Designing a minibinder against an archaeal PIN domain

A phenylalanine sits amid a largely nonpolar patch of helical surface on the target, a PIN domain-containing protein from a Candidatus Woesearchaeota archaeon. The binder was an 85-residue minibinder. All structures and binding effects described here were computed, and only experiments could confirm them.

Target sequence: MIIVVDANIIIAALLGSRGKIVILTSYNHLFYAPSFAVDEIKKYKQDICAKMNWTFEEFNIYLEALLVFITLLDHQGYERYLEKSSSAIKQRDVKDADYIACALLISADFIWTEDKDFSDQKLVSVRTTAQFIDENKQ

Starting binder: MSDEDDEEQTIEDLLARIRDAARQFGGRPPSVIAIVSFLARMAQSLDEEEAKQLLRRYLDALERRLRRRRDRDDRDRDRDRDRDR

Computed backbone of the complex, before any changes:
Amino acid sequence: MIIVVDANIIIAALLGSRGKIVILTSYNHLFYAPSFAVDEIKKYKQDICAKMNWTFEEFNIYLEALLVFITLLDHQGYERYLEKSSSAIKQRDVKDADYIACALLISADFIWTEDKDFSDQKLVSVRTTAQFIDENKQ
Amino acid sequence: MSDEDDEEQTIEDLLARIRDAARQFGGRPPSVIAIVSFLARMAQSLDEEEAKQLLRRYLDALERRLRRRRDRDDRDRDRDRDRDR
């Protein structure tokens, strides 16, 4: 399947969530994220490093290692879908529109997130980790 | 699918190959150690098949990047006509 990944899923995998690590490393799926998702993850750098006892250099190395499994889409690639995506979400968070625009660009099967607010739009399917696991069992 | 018998490697063999590939990509020793330690830690939380999949996918990505870099270097060498002997 072709999947757009929310930044919080990537953070959970970085922190050692086995379920998210197993899914991200599956050969059965292709994972994408908007490139600004990296900037979102870095907003938590200090908190993550304090929790994990990492240096900032180690954080950068570990994040880059994890991002090997995710294809980043730059803003120029998906921007043509931003107006449609923004209209569908009616206002919530501008960053949500970027994930939807990425999903439209690549014809993603769904957006992988724990954020229920993505369910308010009808352009792209949304799955939590639990729903993804249930649907991925073939 | 290639001969899968040759792909049955231990987790330690895969980590050693990742270390070598990361070093060839230009990684400094502390960065290479950090990458291998992180992947080993992730692998410890997984069952054996999952851990091998993680490490094999990472190794494949590094080896692909090394091939792309070699191809660029070879084009530069050919353009410079470094075969003048």

That phenylalanine is the target's Phe69. In the starting model, the binder's helix 3 covered it and the target's Thr25, while helix 2 lay against the target's Ile21, Ile61 and Tyr62. All substitutions below are in the binder.

1. Q53N, L54E, R57N and A61M, all in helix 3, were predicted to be severely damaging. No reliable pose emerged. The binder's Leu54 and Arg57 had rested on the target's Thr25 and Phe69, and its Gln53 and Arg57 had hydrogen-bonded to the target backbone. Shorter asparagines may not reach that backbone, and glutamate probably suited the nonpolar patch poorly.

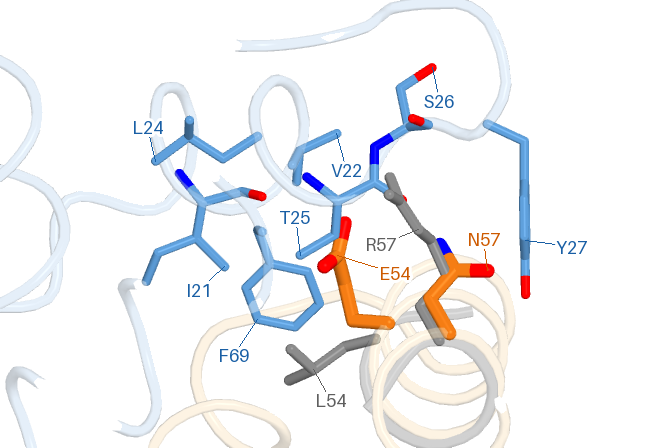
R57N and L54E laid onto the earlier pose near the target's Thr25 and Phe69, with old side chains gray, new ones orange and target residues blue. Only one of the repeated predictions is pictured each time, with dashes for its possible hydrogen bonds; some don't hold up in repeat predictions, and the text doesn't count them.

2. S31T, F38M and L54K came out far behind in the prediction, again without a dependable pose. The binder's Ser31 had only grazed the target, but its Phe38, in helix 2, had packed against the target's Leu14, Tyr62 and Ala65. Losing that ring and putting a charge at position 54 were both plausible causes.

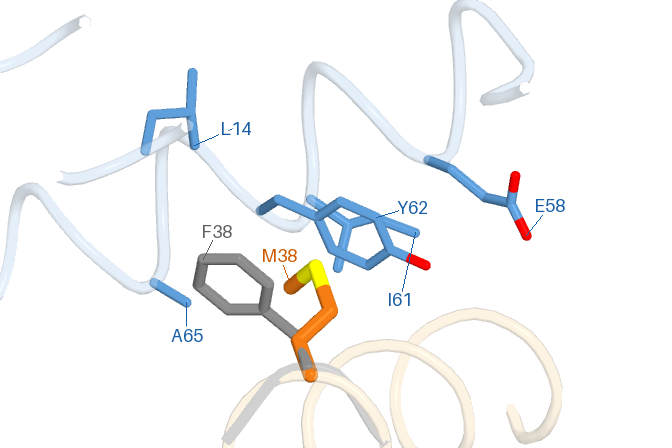
F38M laid onto the earlier pose, with the target's Leu14, Tyr62 and Ala65.

3. R41I, M42L and Q53H were inferior by the score. In helix 2, Leu42 kept methionine's contact with the target's Ile21, while Ile41 lost arginine's faint contacts. The clearest loss was at binder position 53, where histidine gave up glutamine's packing and its hydrogen bond to the backbone of the target's Thr25.

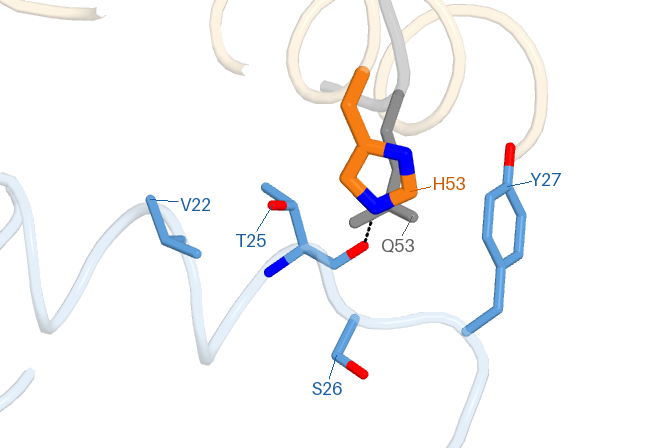
Q53H beside the target's Thr25, Ser26 and Tyr27.

4. R28K, S45R, E50R and R57K were predicted to destabilize the complex. The binder's Glu50, in helix 3, had formed a salt bridge with the target's Arg18, and arginine put a like charge there instead. That repulsion may have outweighed new contacts from the binder's Arg45 to the target's Gly16 and from its Asp47 to Arg18. Lys57 moved its hydrogen bonding to the backbone of the target's Leu24, and loop position 28 made no steady contact.

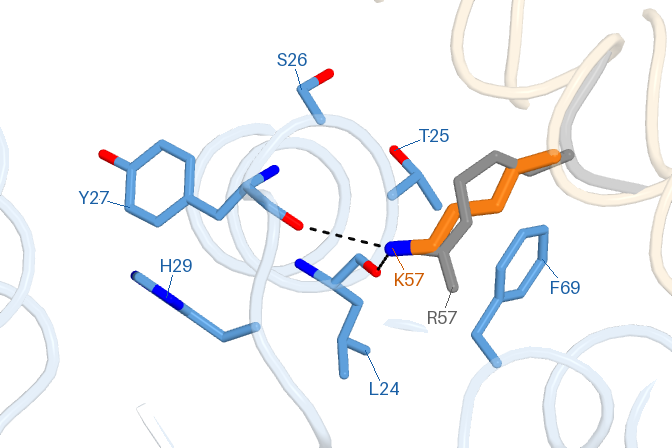
R57K among the target's Leu24, Thr25, Tyr27 and Phe69.

5. F38V, L46F, R56M and R57I were far inferior by the score. The binder could not be placed with confidence. Its valine offered much less surface than Phe38, and its isoleucine could not replace Arg57's hydrogen bonds. The change to loop residue Leu46, which had lain on the target's Arg18 and Ile21, may also have contributed.

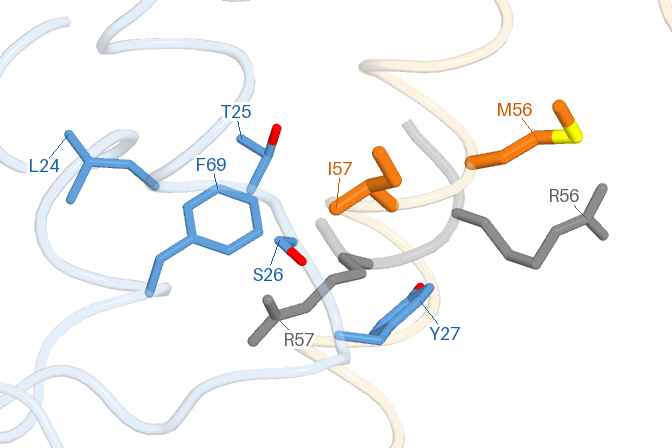
R57I and R56M near the target's Thr25, Ser26 and Tyr27.

6. With A34S, Q53Y and R57M, the prediction was one of heavy damage. No convincing pose remained. The binder's Ala34, which had packed on the target's Ile61, became polar, and both side chains that had hydrogen-bonded to the backbone around the target's Thr25 were replaced at once.

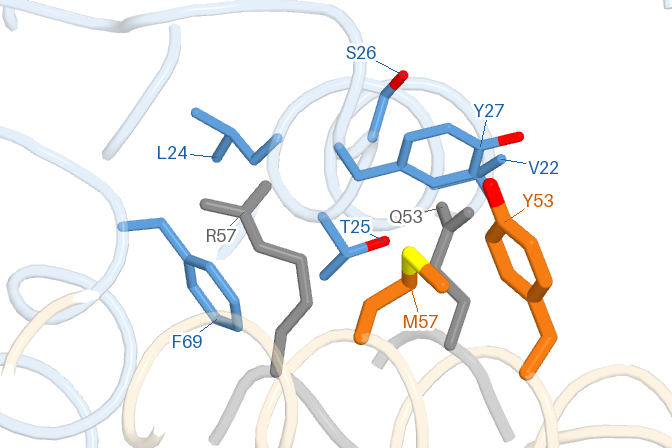
R57M and Q53Y near the target's Thr25, Ser26 and Tyr27.

7. A34L, L54M and R57K were predicted to stabilize the complex, and this became the best design so far. Where alanine had reached only the target's Ile61, the binder's Leu34 also packed against Glu58 and Tyr62. Met54 and Lys57 still covered the target's Thr25 and Phe69, with the lysine bonding to the Tyr27 backbone, although the binder's Gln53 lost its hold on Thr25. The broader packing at position 34 was a likely benefit, but no substitution was tested alone.

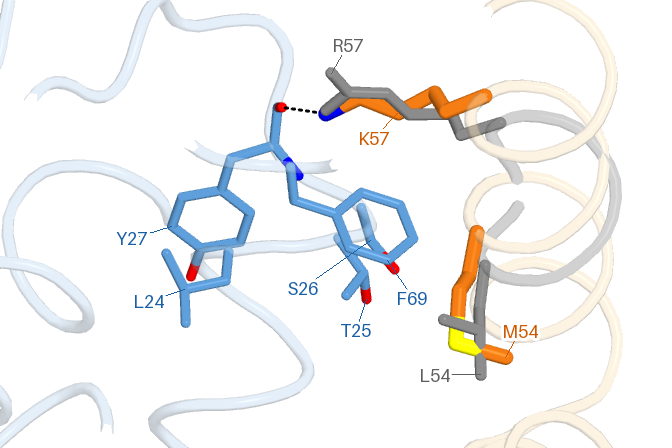
R57K and L54M against the target's Thr25, Tyr27 and Phe69.

8. F38L, E50A and R65I fell far behind that new best design in the prediction. The pose became uncertain. Leucine kept binder position 38 hydrophobic but lacked the flat ring, and alanine removed the salt bridge to the target's Arg18. The binder's Arg65 had only brushed the target's Val68.

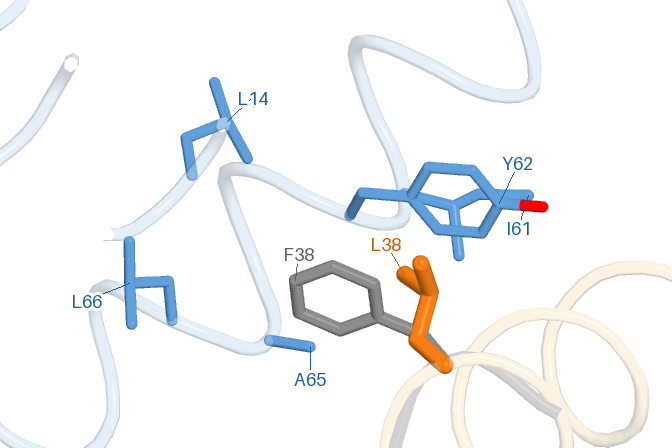
F38L laid onto the earlier pose, with the target's Leu14, Tyr62 and Ala65.

9. L34Y, F38V, R41I and Y58W were predicted to destabilize the complex greatly. No trustworthy pose was found. The binder's Tyr58, in helix 3, had fitted against the target's Ala65, Val68 and Phe69. Larger rings there and at position 34 may have crowded the interface, while Val38 probably left a gap.

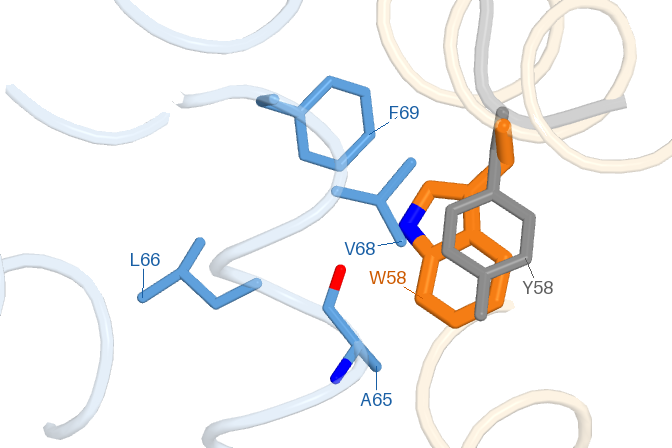
Y58W laid onto the earlier pose, with the target's Ala65, Val68 and Phe69.

10. I35T, R41F and E49A were predicted to be tolerated, with essentially no change, and were not kept. The binder's Phe41 gained packing on the target's Gly16, and its Phe38 exchanged the target's Ala65 for Trp54. Position 35 stayed marginal and position 49 made no steady contact, which may explain why their changes mattered little.

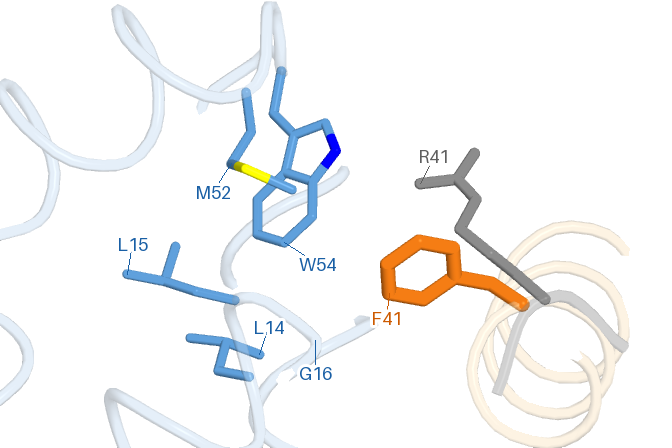
R41F near the target's Gly16 and Trp54.

11. P30K, I35T, L46M and Y58F proved superior by the score and were carried forward. Proline had made no steady contact, whereas the binder's Lys30, in helix 2, packed against the target's Glu57 and formed a salt bridge with it. Phe58 kept tyrosine's packing partners, so the hydroxyl seemed dispensable. Thr35 remained peripheral, and Met46 held the target's Val22 but released Ile21. The new charge pair was the most visible gain, though its share was not isolated.

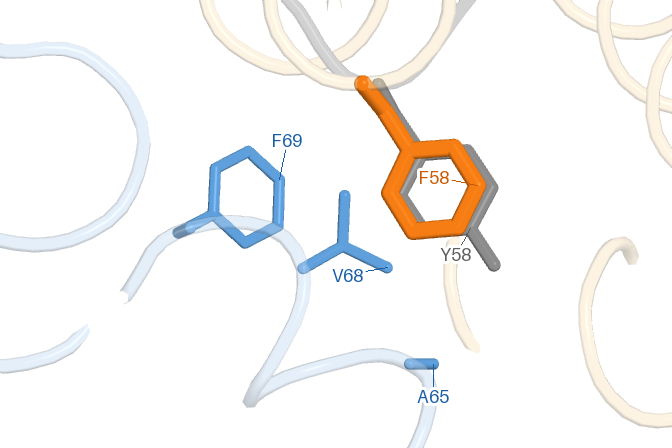
Y58F against the target's Ala65, Val68 and Phe69.

12. M46W, E50S and Q53Y came out well behind the best design so far in the prediction, by a large margin. The binder adopted a different pose. Its Trp46 lay on the target's Gly16, Arg18 and Ile21, Ser50 hydrogen-bonded to Arg18, and Tyr53 took up Val22, which Met46 and Glu50 had covered. These contacts apparently failed to make up for the original arrangement.

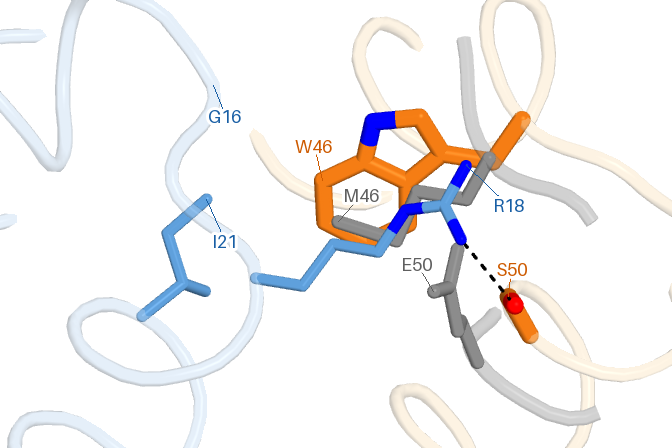
M46W and E50S near the target's Gly16, Arg18 and Ile21, with the old binder laid onto the new pose.

13. For R41V, K57T and F58K, the predicted damage was severe. The model gave no secure placement. The binder's Arg41, which by then hydrogen-bonded to the target's Tyr62, lost its polar group. Threonine was probably too short to span the target's Thr25 and Phe69, and Lys58 brought a charge to a nonpolar patch.

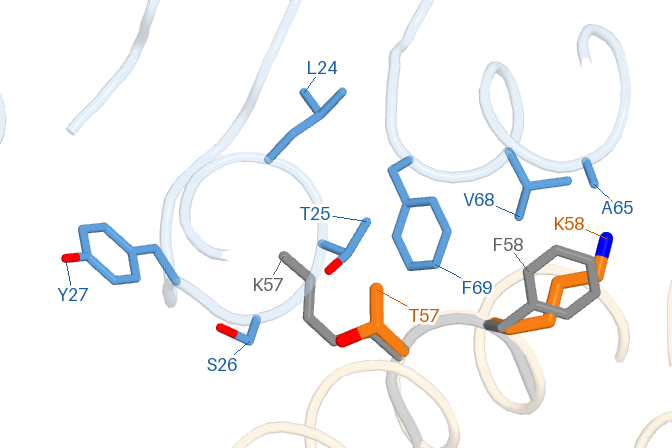
F58K and K57T laid onto the earlier pose, with the target's Thr25, Val68 and Phe69.

14. R28K, F38W, E50M and F58E scored as far inferior. Again no pose was credible. Tryptophan may have been too large for the space that the binder's Phe38 filled among the target's Trp54, Tyr62 and Ala65. Burying glutamate against the target's Val68 and Phe69 could equally explain the result.

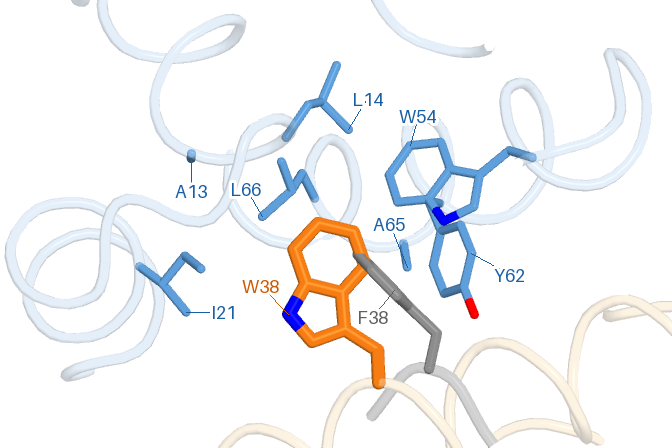
F38W among the target's Trp54, Tyr62 and Ala65.

15. R41L, D47P and Q53P were predicted to be damaging. The binder's Leu41 lost the hydrogen bond to the target's Tyr62, and Pro53 scarcely reached the target's Ser26, on which glutamine had packed. Proline may also have strained helix 3. Loop position 47 made no steady contact before or after.

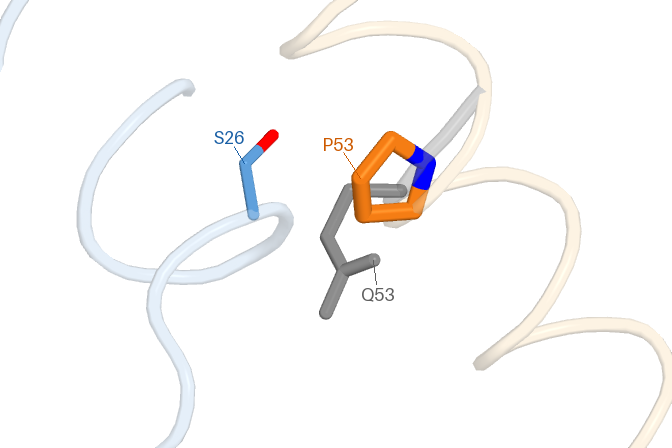
Q53P beside the target's Ser26.

16. F38V, F58N and R65K were predicted to be strongly destabilizing. They left no well-defined pose. Both of the binder's interface phenylalanines gave way to smaller residues, probably uncovering the surface around the target's Ala65. The conservative change at peripheral position 65 was a less likely cause.

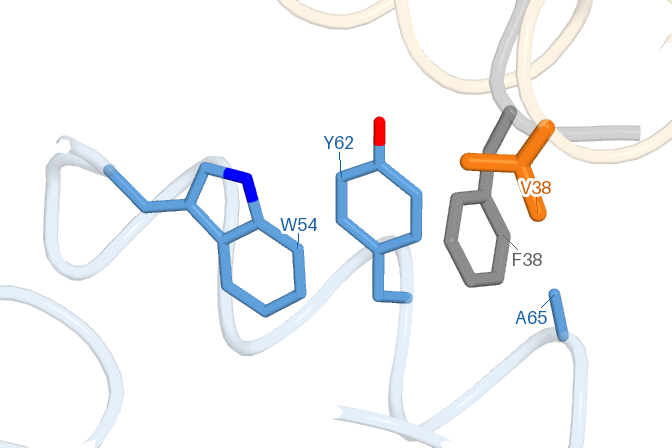
F38V near the target's Trp54, Tyr62 and Ala65.

17. M54L, K57S and F58Y came out behind in the prediction. The binder's Leu54 and Tyr58 restored the starting residues and kept the same packing partners. Ser57 still contacted the target's Thr25 and Tyr27 but no longer reached Phe69. That lost cover was a plausible cause, although the reversions may have contributed.

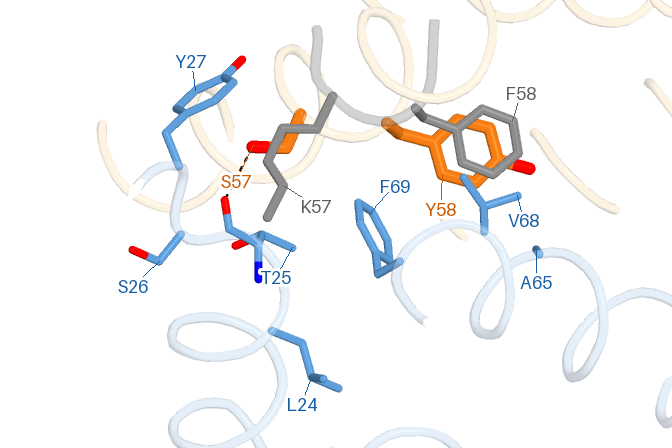
K57S and F58Y near the target's Thr25, Tyr27 and Phe69.

The best design overall came from round 11 and carried P30K, A34L, I35T, L46M, L54M, R57K and Y58F. It was far superior to the start by the score, with a confidently predicted interface.

Final binder: MSDEDDEEQTIEDLLARIRDAARQFGGRPKSVILTVSFLARMAQSMDEEEAKQMLRKFLDALERRLRRRRDRDDRDRDRDRDRDR

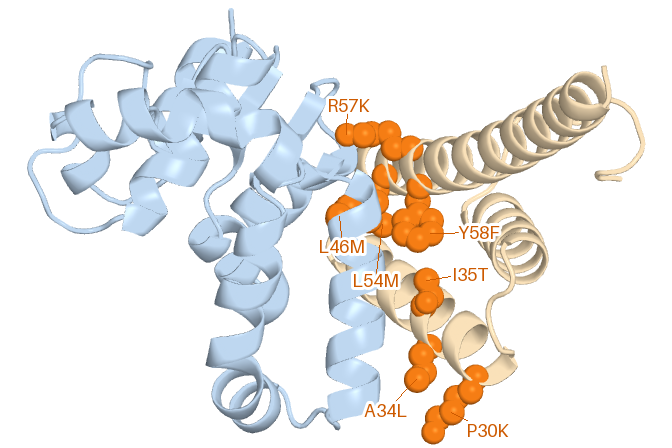
The final complex, with the target pale blue, the binder pale orange and side chains that differ from the start as orange spheres.

Substitutions always came in groups, so the preferences at single positions are inferences. On helix 2, the predictions favor phenylalanine at 38 against the target's Trp54, Tyr62 and Ala65, since every variant that replaced it lost a reliable pose. They also favor leucine at 34 over the target's Ile61 and Tyr62, and lysine at 30 opposite its Glu57.

On helix 3, they favor methionine or leucine at 54 and a long, basic side chain at 57, covering the target's Thr25 and Phe69 and bonding to the nearby backbone. Position 58 suits phenylalanine or tyrosine against the target's Ala65, Val68 and Phe69. Around this core, the binder's Arg41, Met42, Met46, Glu50 and Gln53 supplied supporting contacts.

The predictions argue against charges at 54 or 58, short side chains at 57, smaller or larger residues at 38, proline within helix 3, and a positive charge at 50 beside the target's Arg18.